# Designing a helical minibinder for the sheet face of an FDX-ACB domain

An exposed β-sheet that mixes aromatic rings with charged groups poses an awkward problem: a binder has to cover the greasy parts without stranding the charges away from water. The site here was such a surface, with aspartates beside a phenylalanine and a tyrosine, and basic residues in nearby loops. It belonged to the FDX-ACB domain of the phenylalanine--tRNA ligase beta subunit from Paramagnetospirillum magneticum. All structures and outcomes below were computed, and none was checked by experiment.

Target sequence: SALQPLDRDFAFTLDTGVAADAVVRAARNADKVLISDVAVFDLYEGDKMAAGKKSLAITVTLQPTDKTLTDEDIEAVGAKIVAAVAKATGGELR

Starting binder, 66 residues: MEELRRFLEENFEELLEIFGDEEEARFMKLLYRALARGSEGEAREFYEALFKFYRRLFYRARAASR

Predicted complex (target, then binder):
């Protein structure tokens, strides 16, 4: 394929009891055609977070297959990722 | 390159104190991404490591701000 992948970063505020794997799975499955990978690159549980909260940062890789993604396509999959993470974990986009 | 990546990871909290200004980290993240895209070989690997480092700093600085 000649279509270049692109990465989109997201950071979520989570309850401290939420497993990072739950966020990764929810994001990975938000669009099974377009999303090819999800990787965690930071977890912060320090005292700058509100009590009982932590921050998880992920990169989601989008791999187009048959057409170049428009800005509208990118925004739509972003909304799907945010909604999927919120539904599965209660995580909120930061 | 493994030594650089390990150094950045192992010393992240100390480096955050030095380089963790949110706006500077954002700028450096974008700069090293652009440099990596325009480079090949060892130079590309070096710039990619720095991109990932500044990306982590940026999001950490944002997570810590109110």
């Amino acid at each position: 394929s000649a279509l270049q992948p692109l990465d989109r970063d997201f950071a979520f505020t989570l309850d401290t009891g939420v497993a990072a794997d739950a966020v990764v799975r929810a994001a990975r499955n938000a669009d099974k055609v377009l999303i090819s990978d999800v990787a965690v690159f930071d977890l912060y549980e320090g005292d700058k977070m509100a009590a009982g909260k932590k921050s998880l940062a992920i990169t989601v890789t989008l791999q187009p297959t048959d057409k170049t993604l428009t800005d509208e396509d990118i925004e739509a999959v972003g909304a799907k990722i945010v909604a999927a993470v919120a539904k599965a974990t209660g995580g909120e986009l930061r | 390159m493994e030594e650089l990546r390990r150094f950045l990871e192992e010393n992240f909290e100390e480096l955050l104190e030095i380089f963790g200004d949110e706006e500077e980290a954002r700028f450096m993240k974008l700069l090293y991404r652009a440099l990596a895209r325009g480079s090949e070989g060892e130079a590309r690997e070096f710039y990619e490591a720095l991109f990932k480092f500044y990306r982590r700093l940026f999001y950490r600085a944002r997570a810590a701000s109110r």

The binder met the target through helix 3. Each variant was made from the best design at that point, called the parent, and edits always refer to binder positions.

## The tail and helix 3

R66H changed the binder's terminal arginine, which only grazed target K48. The variant came out about level in the prediction and was not kept. H66 made a backbone hydrogen bond to target R94, as did binder R62, while binder A63 lost its own. Binder R60 also gained a hydrogen bond to the target's L43 backbone, and binder A64 reached target Y44, but the reshuffle brought no net benefit.

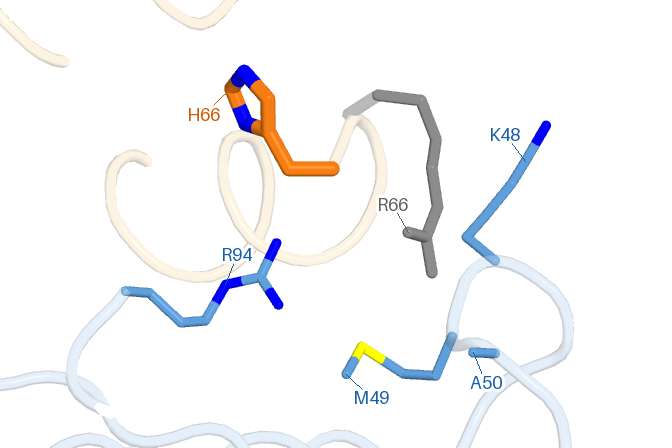
R66H near target K48 and R94, with the old side chain gray, the new one orange and target residues blue. Here and below, any dashes link polar atoms that lie close in one sampled model; some don't hold up in repeat predictions, and the text doesn't count them.

A43E and A61L replaced two helix 3 alanines that had no lasting contact with the target. The pair came out slightly ahead and was carried forward. Neither new side chain engaged the target, so the contacts did not explain the small gain.

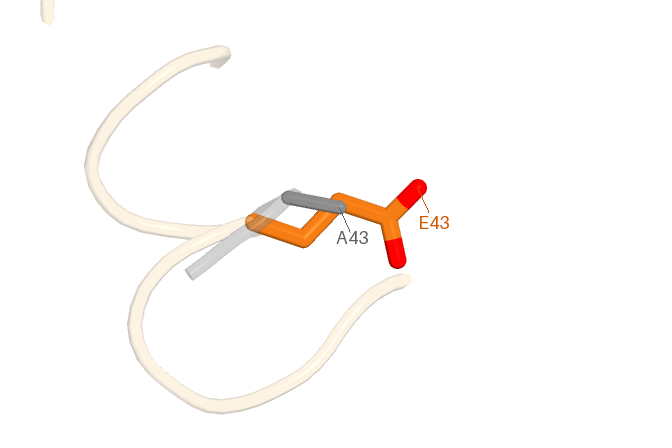
A43E, with no target residue close enough to draw.

K52R swapped one positive side chain for another at a helix 3 position clear of the target. It was computed to be roughly neutral, and the parent stayed. R52 also found no partner, although binder R56 gained a hydrogen bond to the backbone of target F41.

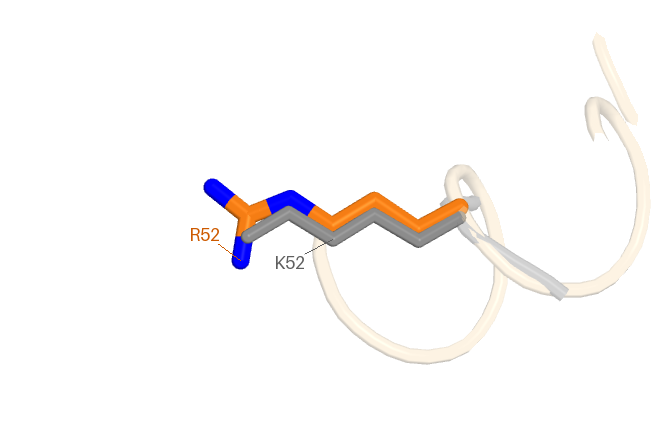
K52R, with no target residue within drawing range.

R55N and R60W removed two helix 3 arginines. R55 had rested against target D9, F41 and T59, while R60 had formed a salt bridge with target D42 and leaned on Y44. This variant was far inferior by the score, and it could not be placed reliably on the target. Arginine offers both a positive tip and a long stem that can lie against a ring, and losing that combination at either position could have been responsible.

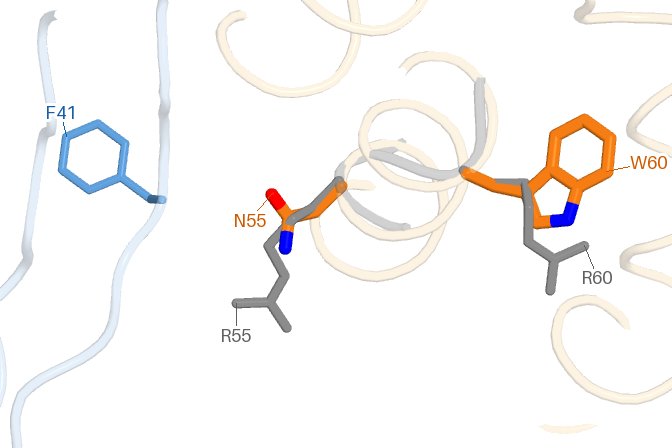
R55N and R60W near target F41, with the parent overlaid on the variant's pose.

## The supporting helices and the patch around target Y44

Y32F removed a hydroxyl from a helix 2 tyrosine that did not engage the target. The edit was computed to be favorable and joined the parent. F32 made no target contact either, so an effect on the binder's own fold was only a guess.

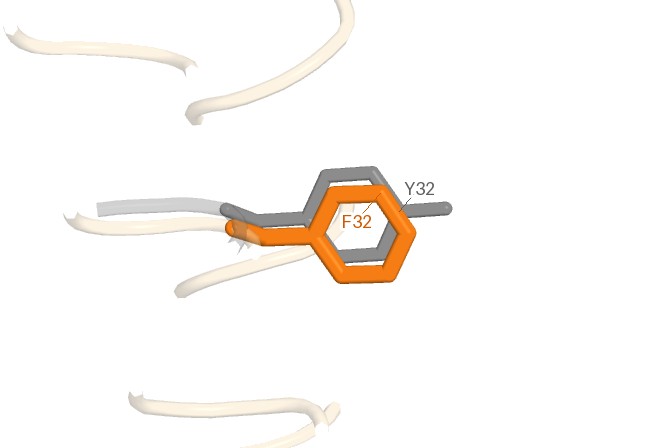
Y32F, with no target residue near enough to show.

D21E, L61A and A64M came together. Loop residue D21 and helix 3 residue L61 had no target partners, whereas A64 sat against target Y44 and K48. The variant came out ahead and became the parent, returning position 61 to alanine. Only M64 touched the target, with the same two neighbors as before. A long, flexible methionine plausibly covered the ring and the lysine stem more fully, though this variant alone could not assign the credit.

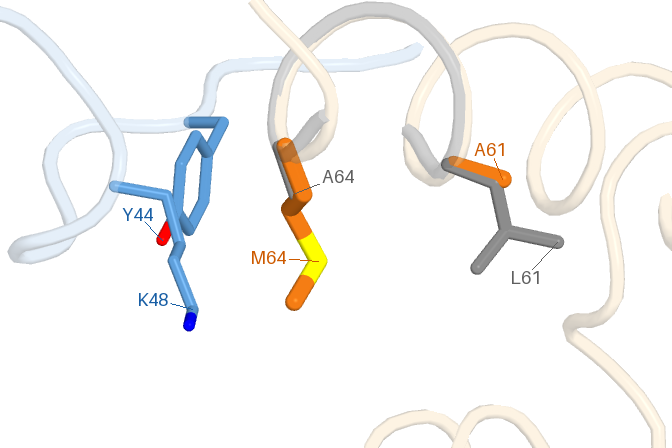
A64M and L61A, with target Y44 and K48.

R60Q and A63Y altered neighboring turns of helix 3. In the parent, R60 paired with target D42, lay against Y44 and hydrogen-bonded to the L43 backbone, while A63 made a backbone hydrogen bond to target R94. The edits were expected to hurt badly, and no trustworthy binding arrangement emerged. Glutamine could not supply the salt bridge, and tyrosine may have been too bulky, but the effects were not separated.

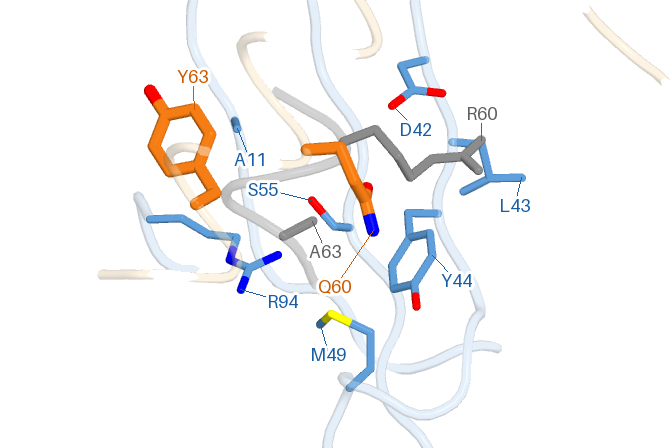
R60Q and A63Y among target D42, L43, Y44 and R94.

F12L, Y59W and M64E combined a helix 1 position away from the target with two interface positions. Y59 had covered target D9, A11 and F41, and M64 had covered target Y44 and K48. The variant fell far behind, with its position on the target left uncertain. Tryptophan may have overfilled the tyrosine's space, or glutamate may have suited the aromatic patch poorly despite the nearby lysine. An effect of L12 on the fold was also possible.

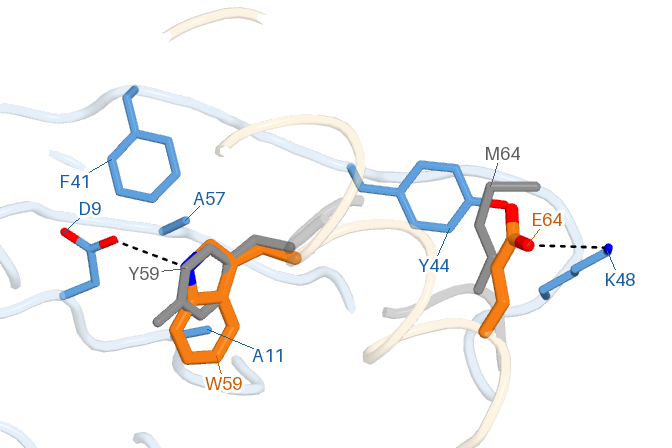
Y59W and M64E with target D9, A11, F41, Y44 and K48.

R5E in helix 1 and S39A in a loop changed residues without target contacts, while the accompanying M64A shortened the side chain lying on target Y44 and K48. Together they were computed to be strongly unfavorable. A64 retained only K48, and the hydrogen bonds from binder R60 to target L43 and from binder A63 to target R94 disappeared. Target R94 instead bonded to the backbone of binder R66 and had the like charge of binder R62 nearby. The shortened side chain was the natural suspect, though it was not isolated here.

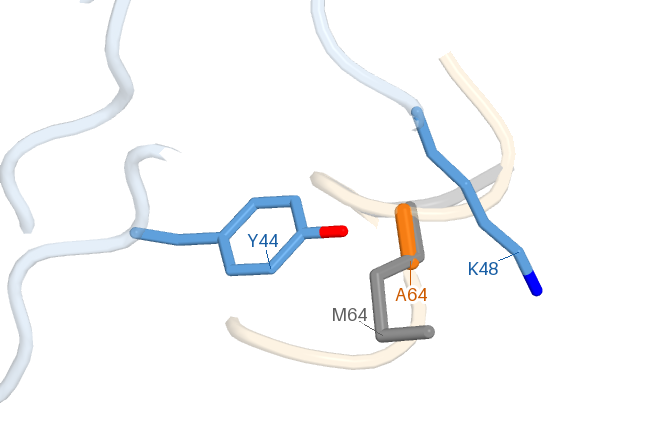
M64A beside target Y44 and K48.

## The target's aspartates and the binder's periphery

R55L and R60V put hydrocarbon side chains where arginines had formed salt bridges with target D9 and D42 and lain against F41 and Y44. By the score the result was far inferior, and the model settled on no dependable complex. Nonpolar residues might suit the rings, but they presumably left the aspartates without partners.

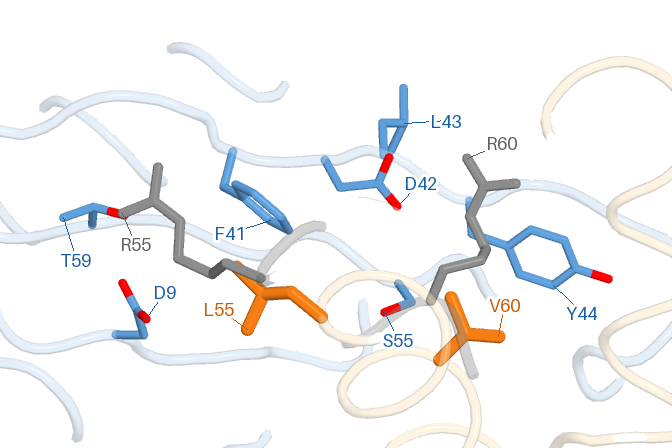
R55L and R60V with target D9, F41, D42 and Y44.

E9D shortened an acidic helix 1 residue that had no target partner. The prediction hardly moved, and the edit was not adopted. The new aspartate stayed out of the interface, and an added contact between binder A63 and target Y44 made no evident difference.

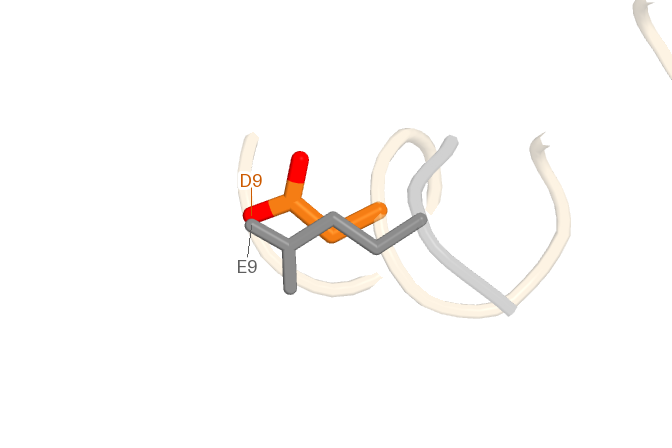
The binder's E9D edit, with no target residue close enough to appear.

S65A removed a hydroxyl at the end of helix 3, where the serine had made no consistent target contact. It was expected neither to help nor to hurt, so the parent stood. Alanine generally favors helices, but it too missed the target, and that preference may have mattered little so near the terminus.

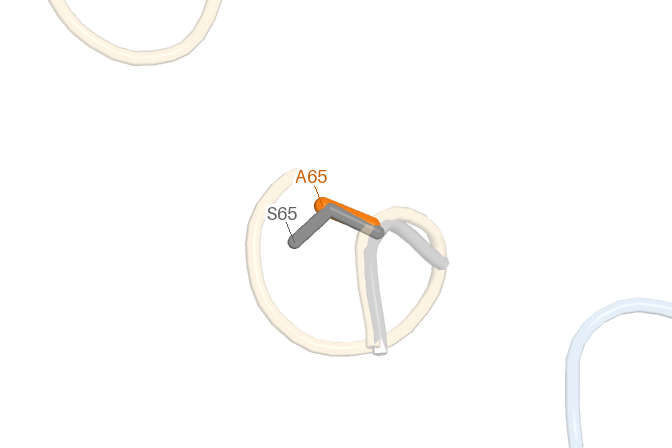
S65A, with no target residue in drawing distance.

R55M, R60N and R62L replaced the arginines paired with target D9 and D42, plus one that merely brushed target R94. This combination came out far behind and gave no credible placement. Loss of the salt bridges was again a likely cause, although the three edits could not be disentangled.

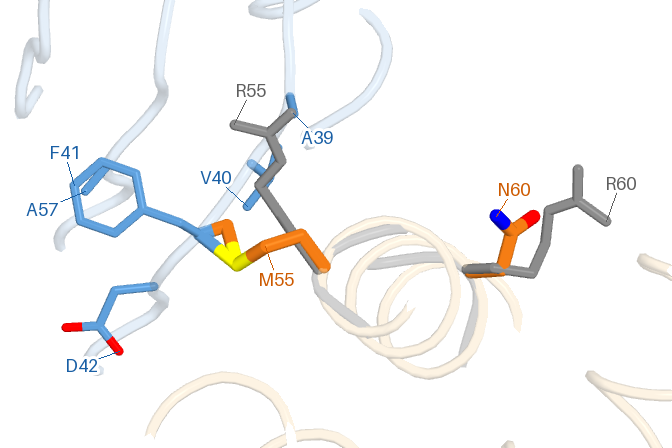
R55M and R60N near target F41, D42 and A57, with the parent superimposed on the variant's pose.

## Along the contact face of helix 3

M64A, now on its own, cut back the methionine that touched target Y44 and K48. It was computed to be strongly unfavorable. Alanine kept K48 but lost Y44, and binder R60 lost its hydrogen bond to the target's L43 backbone. A new contact between binder Y59 and target A57 did not compensate. This isolated the value of methionine, which probably both covered the patch and helped seat the neighboring arginine.

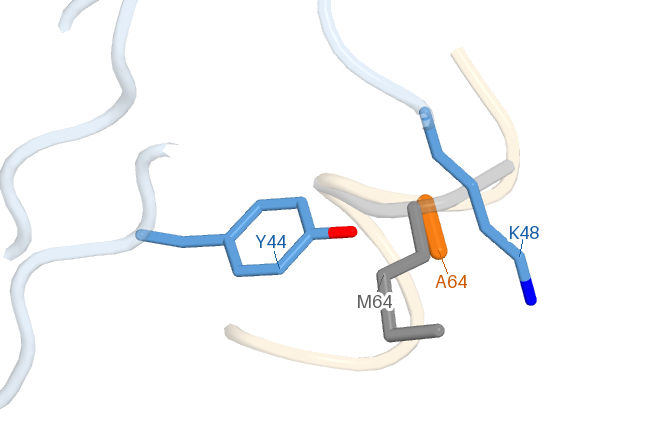
The single edit M64A, with target Y44 and K48.

R56Y, Y59N and R62Y changed the middle of the interface and its edge. R56 had paired with target D42 and rested on F41, Y59 had covered target D9, A11 and F41, and R62 had just reached target R94. The variant was far inferior by the score, and the binder docked differently. Neither Y56 nor N59 held a target contact, while Y62 lay against target L43 and hydrogen-bonded to E45. Those new interactions apparently could not replace the central ones.

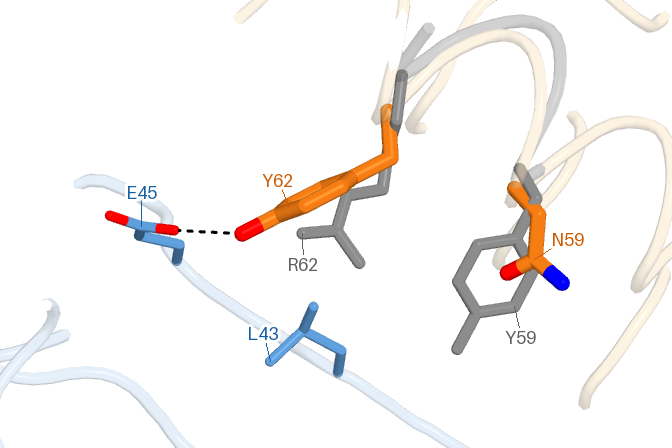
Y59N and R62Y with target L43 and E45, the parent overlaid on the variant's pose.

R60F and M64I replaced the arginine that engaged target D42, L43 and Y44 and the methionine on target Y44 and K48. The prediction put this pair far behind, without a reliable bound structure. Phenylalanine could offer neither of arginine's polar interactions, and β-branched isoleucine may have fitted the helix and the patch less well.

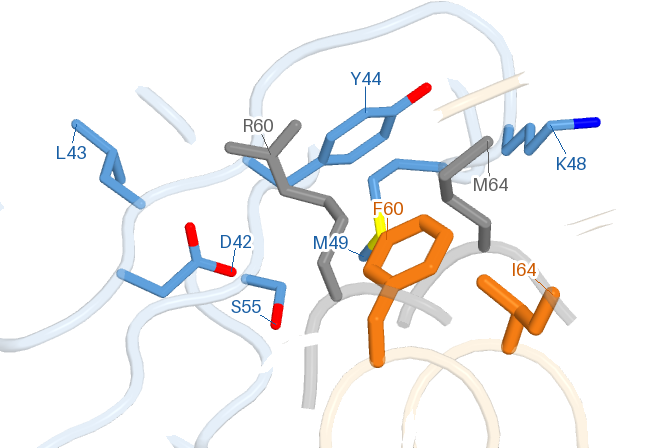
R60F and M64I among target D42, L43, Y44 and K48.

R55M alone removed the charge from the residue that formed a salt bridge with target D9 and leaned on F41. It was expected to hurt a great deal. Methionine still touched both residues, but the salt bridge was gone, as were the hydrogen bonds from binder R60 to target L43 and from binder A63 to target R94. Binder S65 bonded to R94 through its backbone instead, and binder R62 brought a like charge close. Shape alone therefore seemed insufficient at position 55.

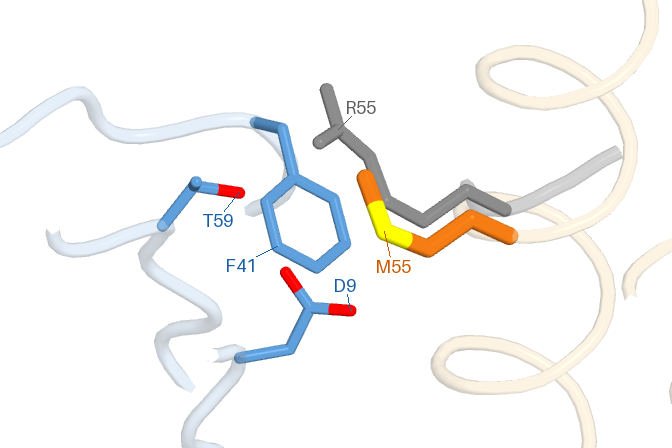
R55M beside target D9, F41 and T59.

R55Y and A63Y introduced rings in place of the arginine on target D9 and F41 and the alanine whose backbone bonded to target R94. The outcome was computed to be highly unfavorable, and the binding mode was unresolved. Losing the charge at 55 may have been enough, so the cost of bulk at 63 remained unclear.

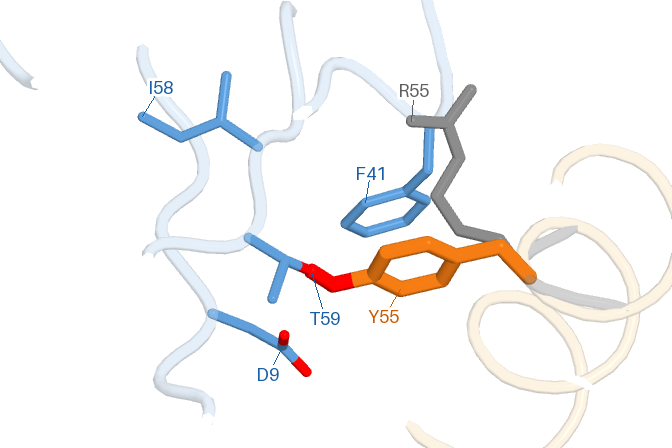
R55Y near target D9, F41 and T59, with the parent superimposed on the variant's pose.

M64R placed a long, charged side chain where methionine had lain against target Y44 and K48. It came out behind, though by less than alanine had. Arginine kept both contacts, binder Y59 reached target A57 and binder A63 reached target Y44, but binder R60 again lost its bond to the target's L43 backbone. The arginine stem probably stood in for methionine in part, while its charge may have been unwelcome beside the lysine.

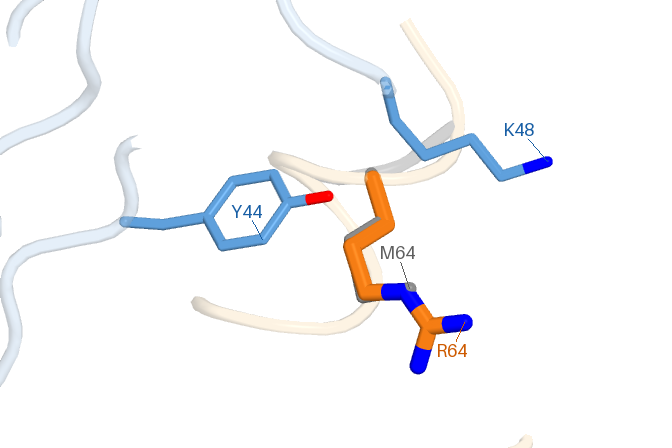
M64R beside target Y44 and K48.

## The whole interface

The best design was the parent produced by D21E, L61A and A64M. It differed from the start by D21E, Y32F, A43E and A64M, came out far ahead of it in the prediction, and had a confidently modelled interface.

Final sequence: MEELRRFLEENFEELLEIFGEEEEARFMKLLFRALARGSEGEEREFYEALFKFYRRLFYRARAMSR

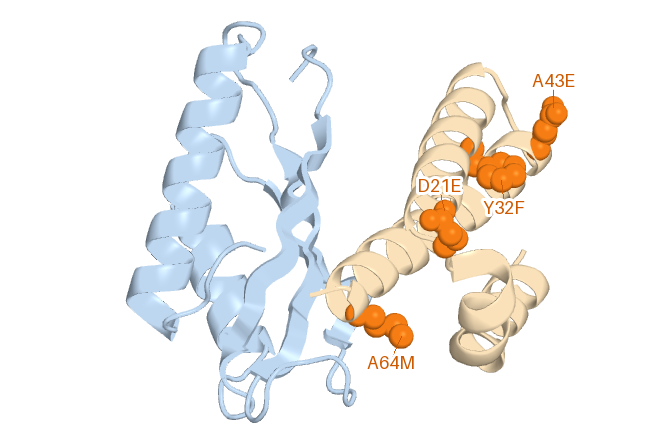
The final complex, with the target pale blue, the binder pale orange and side chains that differ from the start as orange spheres.

The predictions favored a helix that answered the target's acids and rings together. Binder R55 paired with target D9, and binder R56 and R60 with target D42, while all three also lay against target F41 or Y44. Binder Y59 covered target D9, A11 and F41, a small A63 offered its backbone to target R94, and a long, uncharged M64 covered target Y44 and K48.

Single edits supported arginine at 55 and methionine at 64, whereas the case for binder R56, Y59, R60 and A63 rested on contacts and combined edits. The predictions argued against trading the interface arginines for neutral residues, even greasy or aromatic ones, and against shrinking or charging position 64. More tentatively, they favored keeping tyrosine at 59 and avoiding bulk at 63.